The starting design was a 65-residue helical minibinder that laid three helices and its tail against the chemotaxis protein CheW from Geothrix. All structures and effects described here were computed from models of the interface, not measured.

Target: MSESRLLLHARAAGRAFLLPVSELREVVPGSPVTPIPSGPPGIQGVVLHHGEFLPVLDWGVVGGDSDHAAPPAVLAVLRPRLGLPLEGLAGTVEAPEGGLNDPPAEDAWGPILAGLCRLENQDLPVLDPDRLLALLHRLRKAR

Starting design: MKITLKEWKKFLEENPEYWKEVEKYFKKKNPELYKYLKKLIDSEDEELVSNNYEAFKLSFFKGED

In silico complex, binder last:
Amino acid sequence: MSESRLLLHARAAGRAFLLPVSELREVVPGSPVTPIPSGPPGIQGVVLHHGEFLPVLDWGVVGGDSDHAAPPAVLAVLRPRLGLPLEGLAGTVEAPEGGLNDPPAEDAWGPILAGLCRLENQDLPVLDPDRLLALLHRLRKAR
Amino acid sequence: MKITLKEWKKFLEENPEYWKEVEKYFKKKNPELYKYLKKLIDSEDEELVSNNYEAFKLSFFKGED
């Protein structure tokens, strides 16, 4: 068994990024998202996943496109049962030795990142699901 | 992550008109989601409710009260 350093290489909101595989329940084909009337900020709507509600993230929380006319290609289901709508997958990679770099201060994803990971010839953002959930909670408290 | 049935019913009672609106919307738009929503709202199964509470809050709860 490989080390628990596997990262899913994916695209969302027009951006390539990495997601720790240890934070995933599964990755499934996308399905139409049902919007919720007067729903909470940061949530596009819901789908059924194994016969239960799965909230689906609205990437608008980090400056992504809020137009949700088409179903996502893929959903990544996180361990705390939040669905990330993905544009596509580029496989898995093993995290290199060493730490992550800080994102630029102006990076819209900054609040939800663990950092940047140098992979081949590019820096890819590494998503931190705990920080993403914290952002969603803060959005609800900002009233 | 655990919630009692008493707490669940109190949570639902805090905004009853919202749940009527959501039920009406899902009944028309997505009958499978409607069936599940009714199952959860009408549930007397504390384990089922507790297992679904956080996802339900993320999906429907607009603010901290």

The binder's second and third helices covered a largely hydrophobic patch around target Val46, Leu48 and Phe53, while its fourth helix and tail reached target Arg81 and Arg140. Each variant was made from the template, the best design so far.

Y18W/L33E changed a tyrosine at the edge of the interface and a third-helix leucine resting on target Thr34, Val46, Leu48 and Phe53. The pair was predicted to destabilize the complex. No reliable pose emerged, but burying a carboxylate in that patch was a likely cost.

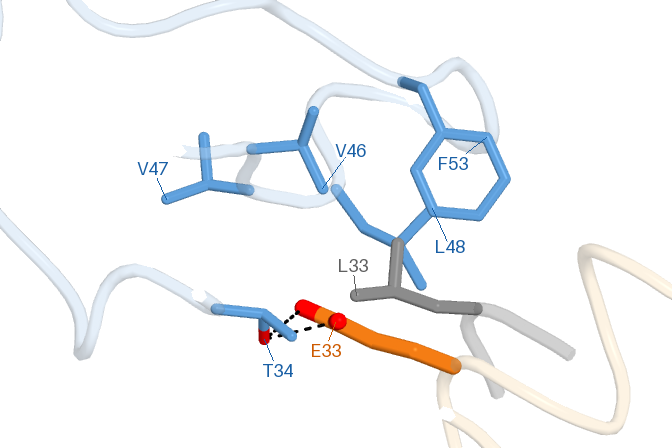
L33E beside target Thr34, Val46, Leu48 and Phe53, with the old side chain gray, the new one orange and target residues blue. Throughout, dashed lines are the polar contacts of just the one model drawn; the description keeps to bonds found in a majority of the models.

E21A/Y36K replaced a glutamate grazing target Pro37 and Ser38 and a tyrosine covering target Leu48, Gly51, Glu52 and Phe53. Predicted stability hardly moved, and the template stayed. Lys36 kept those partners except Glu52, suggesting that its aliphatic stem could substitute for the ring.

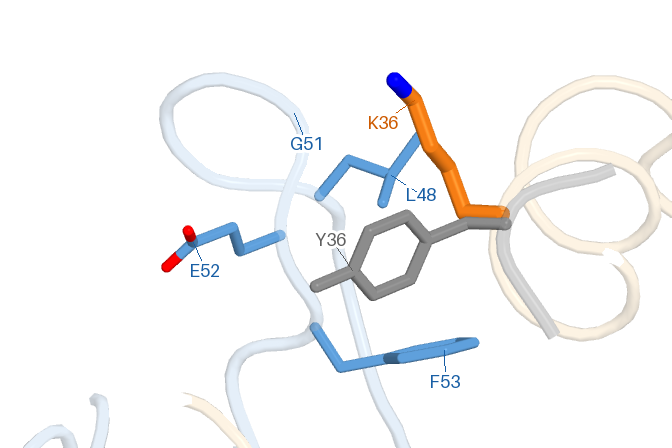
Y36K beside target Leu48, Gly51, Glu52 and Phe53.

In the fourth helix, A55L/L58E altered an alanine against target Arg81 and a leucine against target Pro55 and Leu133. Strong destabilization was predicted, with no dependable pose. Crowding at position 55 or charge at the hydrophobic contact could have been responsible.

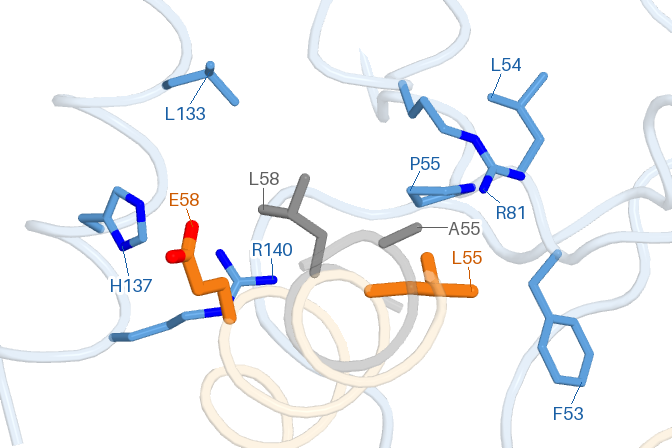
A55L/L58E laid onto the earlier pose, near target Pro55, Arg81, Leu133 and Arg140.

L37K exchanged a third-helix leucine that leaned on target Phe53. This mutation alone was predicted to destabilize the complex. The binder's placement became uncertain, perhaps because the ring needed a nonpolar neighbor here.

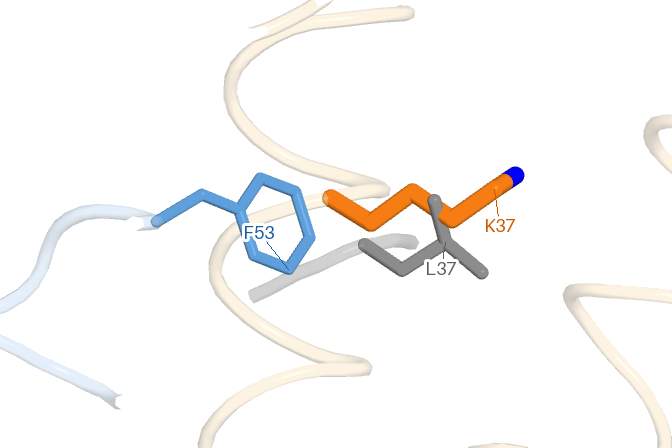
L37K beside target Phe53.

L33A/F60I/G63K changed the leucine on the hydrophobic patch, a tail phenylalanine against target Ile36 and Phe53, and a glycine near target Arg140. The modelled complex was destabilized and had no trustworthy pose. Shrinking two hydrophobic side chains plausibly removed useful packing.

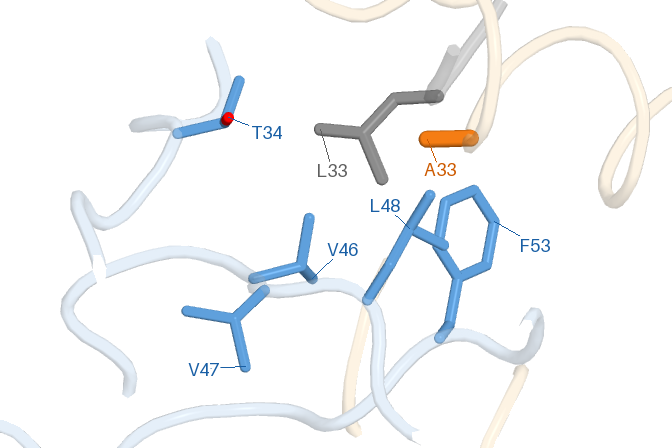
L33A beside target Thr34, Val46, Leu48 and Phe53.

K62P replaced a tail lysine that lay along target Ser38, Gly39 and Pro40 and bonded through its backbone to target Arg143. It was predicted to stabilize the complex and became the template. Pro62 made no lasting contact, but the binder's backbone hydrogen bond to target Arg140 shifted from Phe61 to Phe60. Proline restricts the backbone and may have favored a better tail shape.

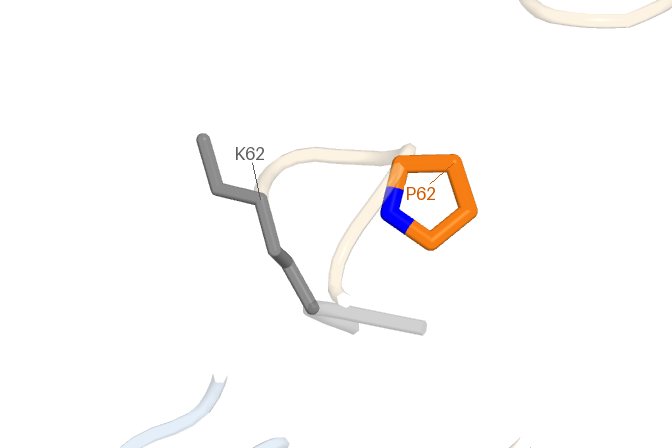
K62P, with the old binder laid onto the new pose and no target residue close enough to draw.

N52F/K57R altered an asparagine touching target Glu52 and a lysine whose backbone bonded to target Arg140. The prediction was a much less stable complex. With no reliable pose the cause was unclear, though a bulky ring may have suited the charged surroundings poorly.

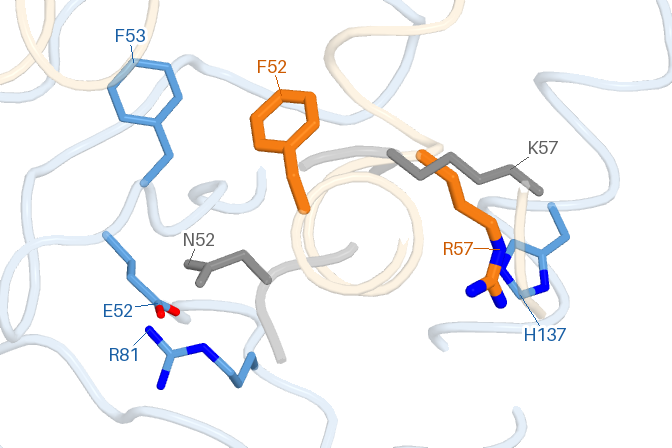
N52F/K57R near target Glu52, Phe53, Arg81 and His137.

L33I/Y36A revisited the leucine on the hydrophobic patch and the tyrosine, now against target Leu48 and Gly51. Together they stabilized the modelled complex and were carried forward. Ile33 lay along target Val46, Val47 and Leu48, Ala36 only skimmed the surface, and binder Asn52 regained a hydrogen bond to target Arg81. Isoleucine may have fitted the strand better, although neither mutation was tested alone.

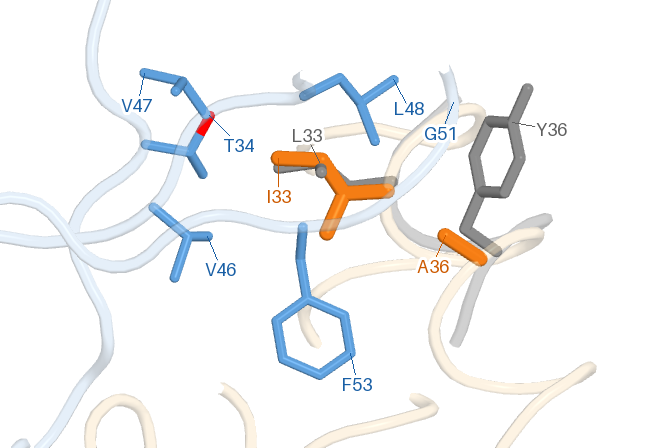
L33I/Y36A beside target Val46, Val47, Leu48, Gly51 and Phe53.

A55G/F56W/K57R changed fourth-helix residues contacting target Arg81, Phe53 and Arg140, respectively. The set was predicted to destabilize the complex. Trp56 still met target Phe53, but binder positions 57 and 60 lost their backbone bonds to target Arg140, which probably outweighed gains elsewhere.

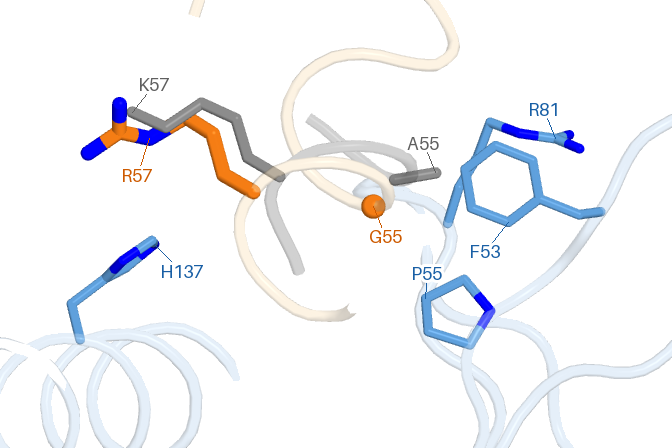
A55G/K57R near target Phe53, Pro55, Arg81 and His137.

Y25K/K29L/F61L replaced a tyrosine hydrogen-bonded to the backbone of target Pro35, a lysine brushing target Thr34, and a phenylalanine on the target's Pro40 loop and Arg140. Computed stability fell. Leu29 reached target Thr34, but Lys25 lacked the tyrosine's hydrogen bond, and both backbone bonds to target Arg140 disappeared. Those polar losses were a likely cause.

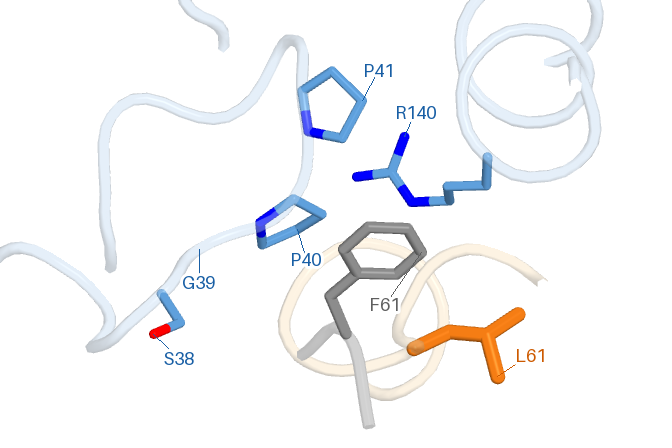
F61L beside target Gly39, Pro40, Pro41 and Arg140.

F56I swapped a fourth-helix ring that rested on target Phe53. It left predicted stability about the same and was not kept. Ile56 held the same contact, so aromaticity seemed unnecessary here.

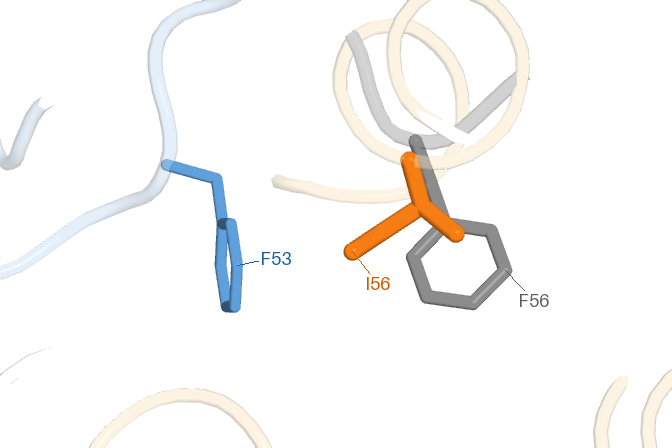
F56I beside target Phe53.

K28E reversed the charge of a second-helix residue with no persistent target contact. The modelled complex was about as stable as before, and the template stood. Glu28 found no partner either, which probably explained the indifference.

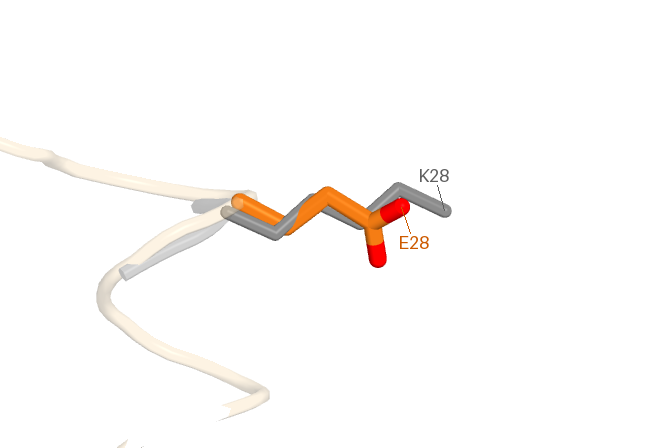
K28E, with no target residue close enough to draw.

N51R/F61L changed a fourth-helix asparagine whose backbone bonded to target Arg81, along with the phenylalanine on the target's Pro40 loop. This variant was predicted to stabilize the complex and became the template. Arg51 formed a salt bridge with target Glu52, while Leu61 stayed on target Gly39 and Pro40. The charge pair was a plausible source of the gain, though no variant isolated it.

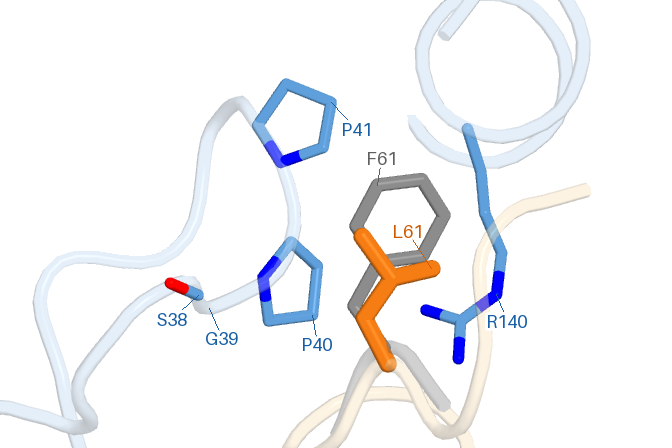
F61L near target Ser38, Gly39, Pro40 and Arg140.

A36S/A55V/F60Q altered an alanine skimming the hydrophobic patch, another against target Pro55 and Arg81, and the phenylalanine on target Ile36 and Phe53. A large destabilization was predicted. Ser36 touched target Phe53, Gln60 lost steady contact, and Val55 now met target Ile36 and Val46. That change of partners suggested that the binder had shifted as its aromatic anchor went.

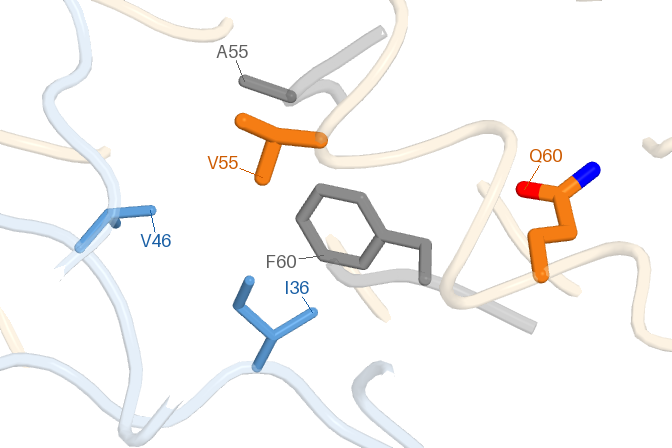
A55V/F60Q near target Ile36 and Val46, with the old binder laid onto the new pose.

F26L/L37V/F60V shortened a second-helix phenylalanine on target Thr34 and Val46 and two residues that shared target Phe53. Predicted stability dropped sharply. Val37 kept its partner, but Leu26 moved to target Ile36, which Val60 scarcely reached. The smaller side chains probably left the hydrophobic center underfilled.

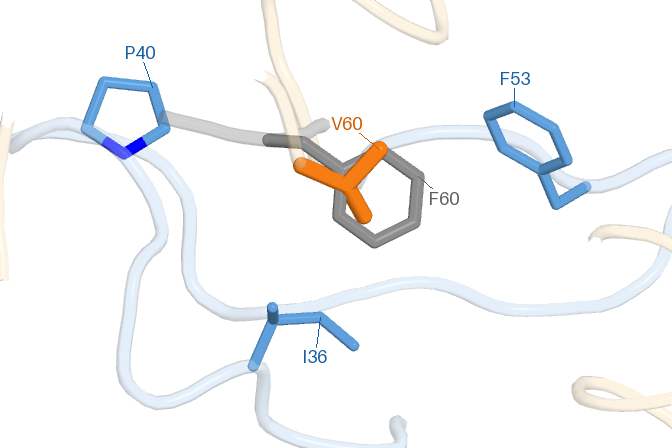
F60V beside target Ile36, Pro40 and Phe53.

A36S/L37F/L61I changed the alanine near target Phe53, the leucine against that ring, and the leucine on target Gly39 and Pro40. The combination destabilized the modelled complex. Ser36 bonded to the backbone of target Phe53 and Ile61 reached target Arg140 and Arg143, but Phe37 made only glancing contact and binder Phe60 lost its backbone bond. The new hydrogen bonds apparently did not repay those losses.

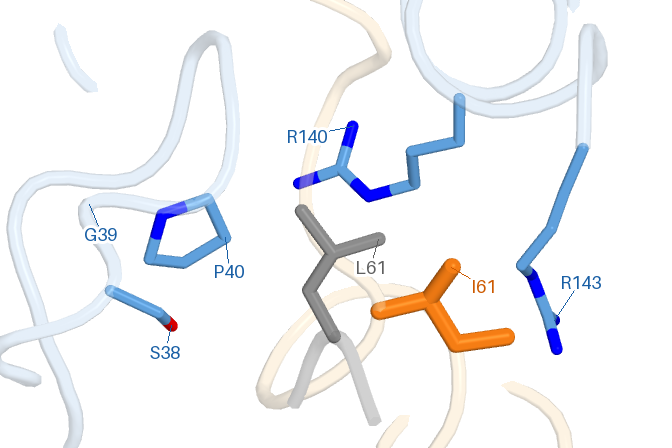
L61I beside target Gly39, Pro40, Arg140 and Arg143.

Y53W/A55G/E64V replaced a tyrosine and a glutamate that lacked steady contacts, plus the alanine against target Pro55 and Arg81. It was predicted to stabilize the complex and was adopted. The new residues touched the target lightly at most, while elsewhere binder Met1, Ile33 and Ala36 gained contacts with target His137, Val47 and Glu52, respectively. The binder may have settled differently, but the mutated residues' own contacts did not explain the gain.

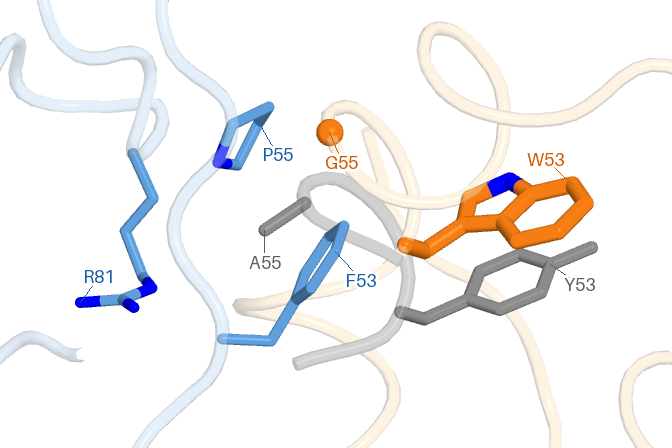
Y53W/A55G near target Phe53, Pro55 and Arg81.

That variant was the best overall, carrying L33I/Y36A/N51R/Y53W/A55G/F61L/K62P/E64V. It was predicted to form a far more stable complex than the starting design, with a confidently modelled interface.

Final design: MKITLKEWKKFLEENPEYWKEVEKYFKKKNPEIYKALKKLIDSEDEELVSRNWEGFKLSFLPGVD

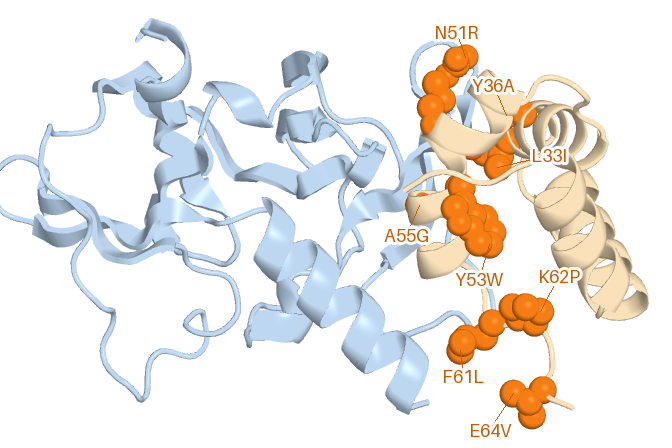
The final complex, with the target pale blue, the binder pale orange and side chains that differ from the start as orange spheres.

The predictions favored a binder that covered the target's hydrophobic patch with Phe26, Ile33, Leu37 and Phe60, plus a nonpolar side chain at position 56, where phenylalanine and isoleucine served alike. Around that center, the best design had hydrogen bonds from binder Tyr25 and Asn30 to target Pro35 and Thr34, and used binder Arg51 and Asn52 to engage target Glu52 and Arg81. Binder Leu58 rested on the target helix, and the backbone at positions 57 and 60 held target Arg140. Proline was favored at binder position 62, while small residues at 36 and 55 and leucine at 61 worked in some combinations.

The predictions disfavored variants that put charge at binder positions 33, 37 or 58, added bulk at 52 or 55, or shrank Phe60. Only the charge at position 37 was tested alone, so the other warnings rested on combined mutations.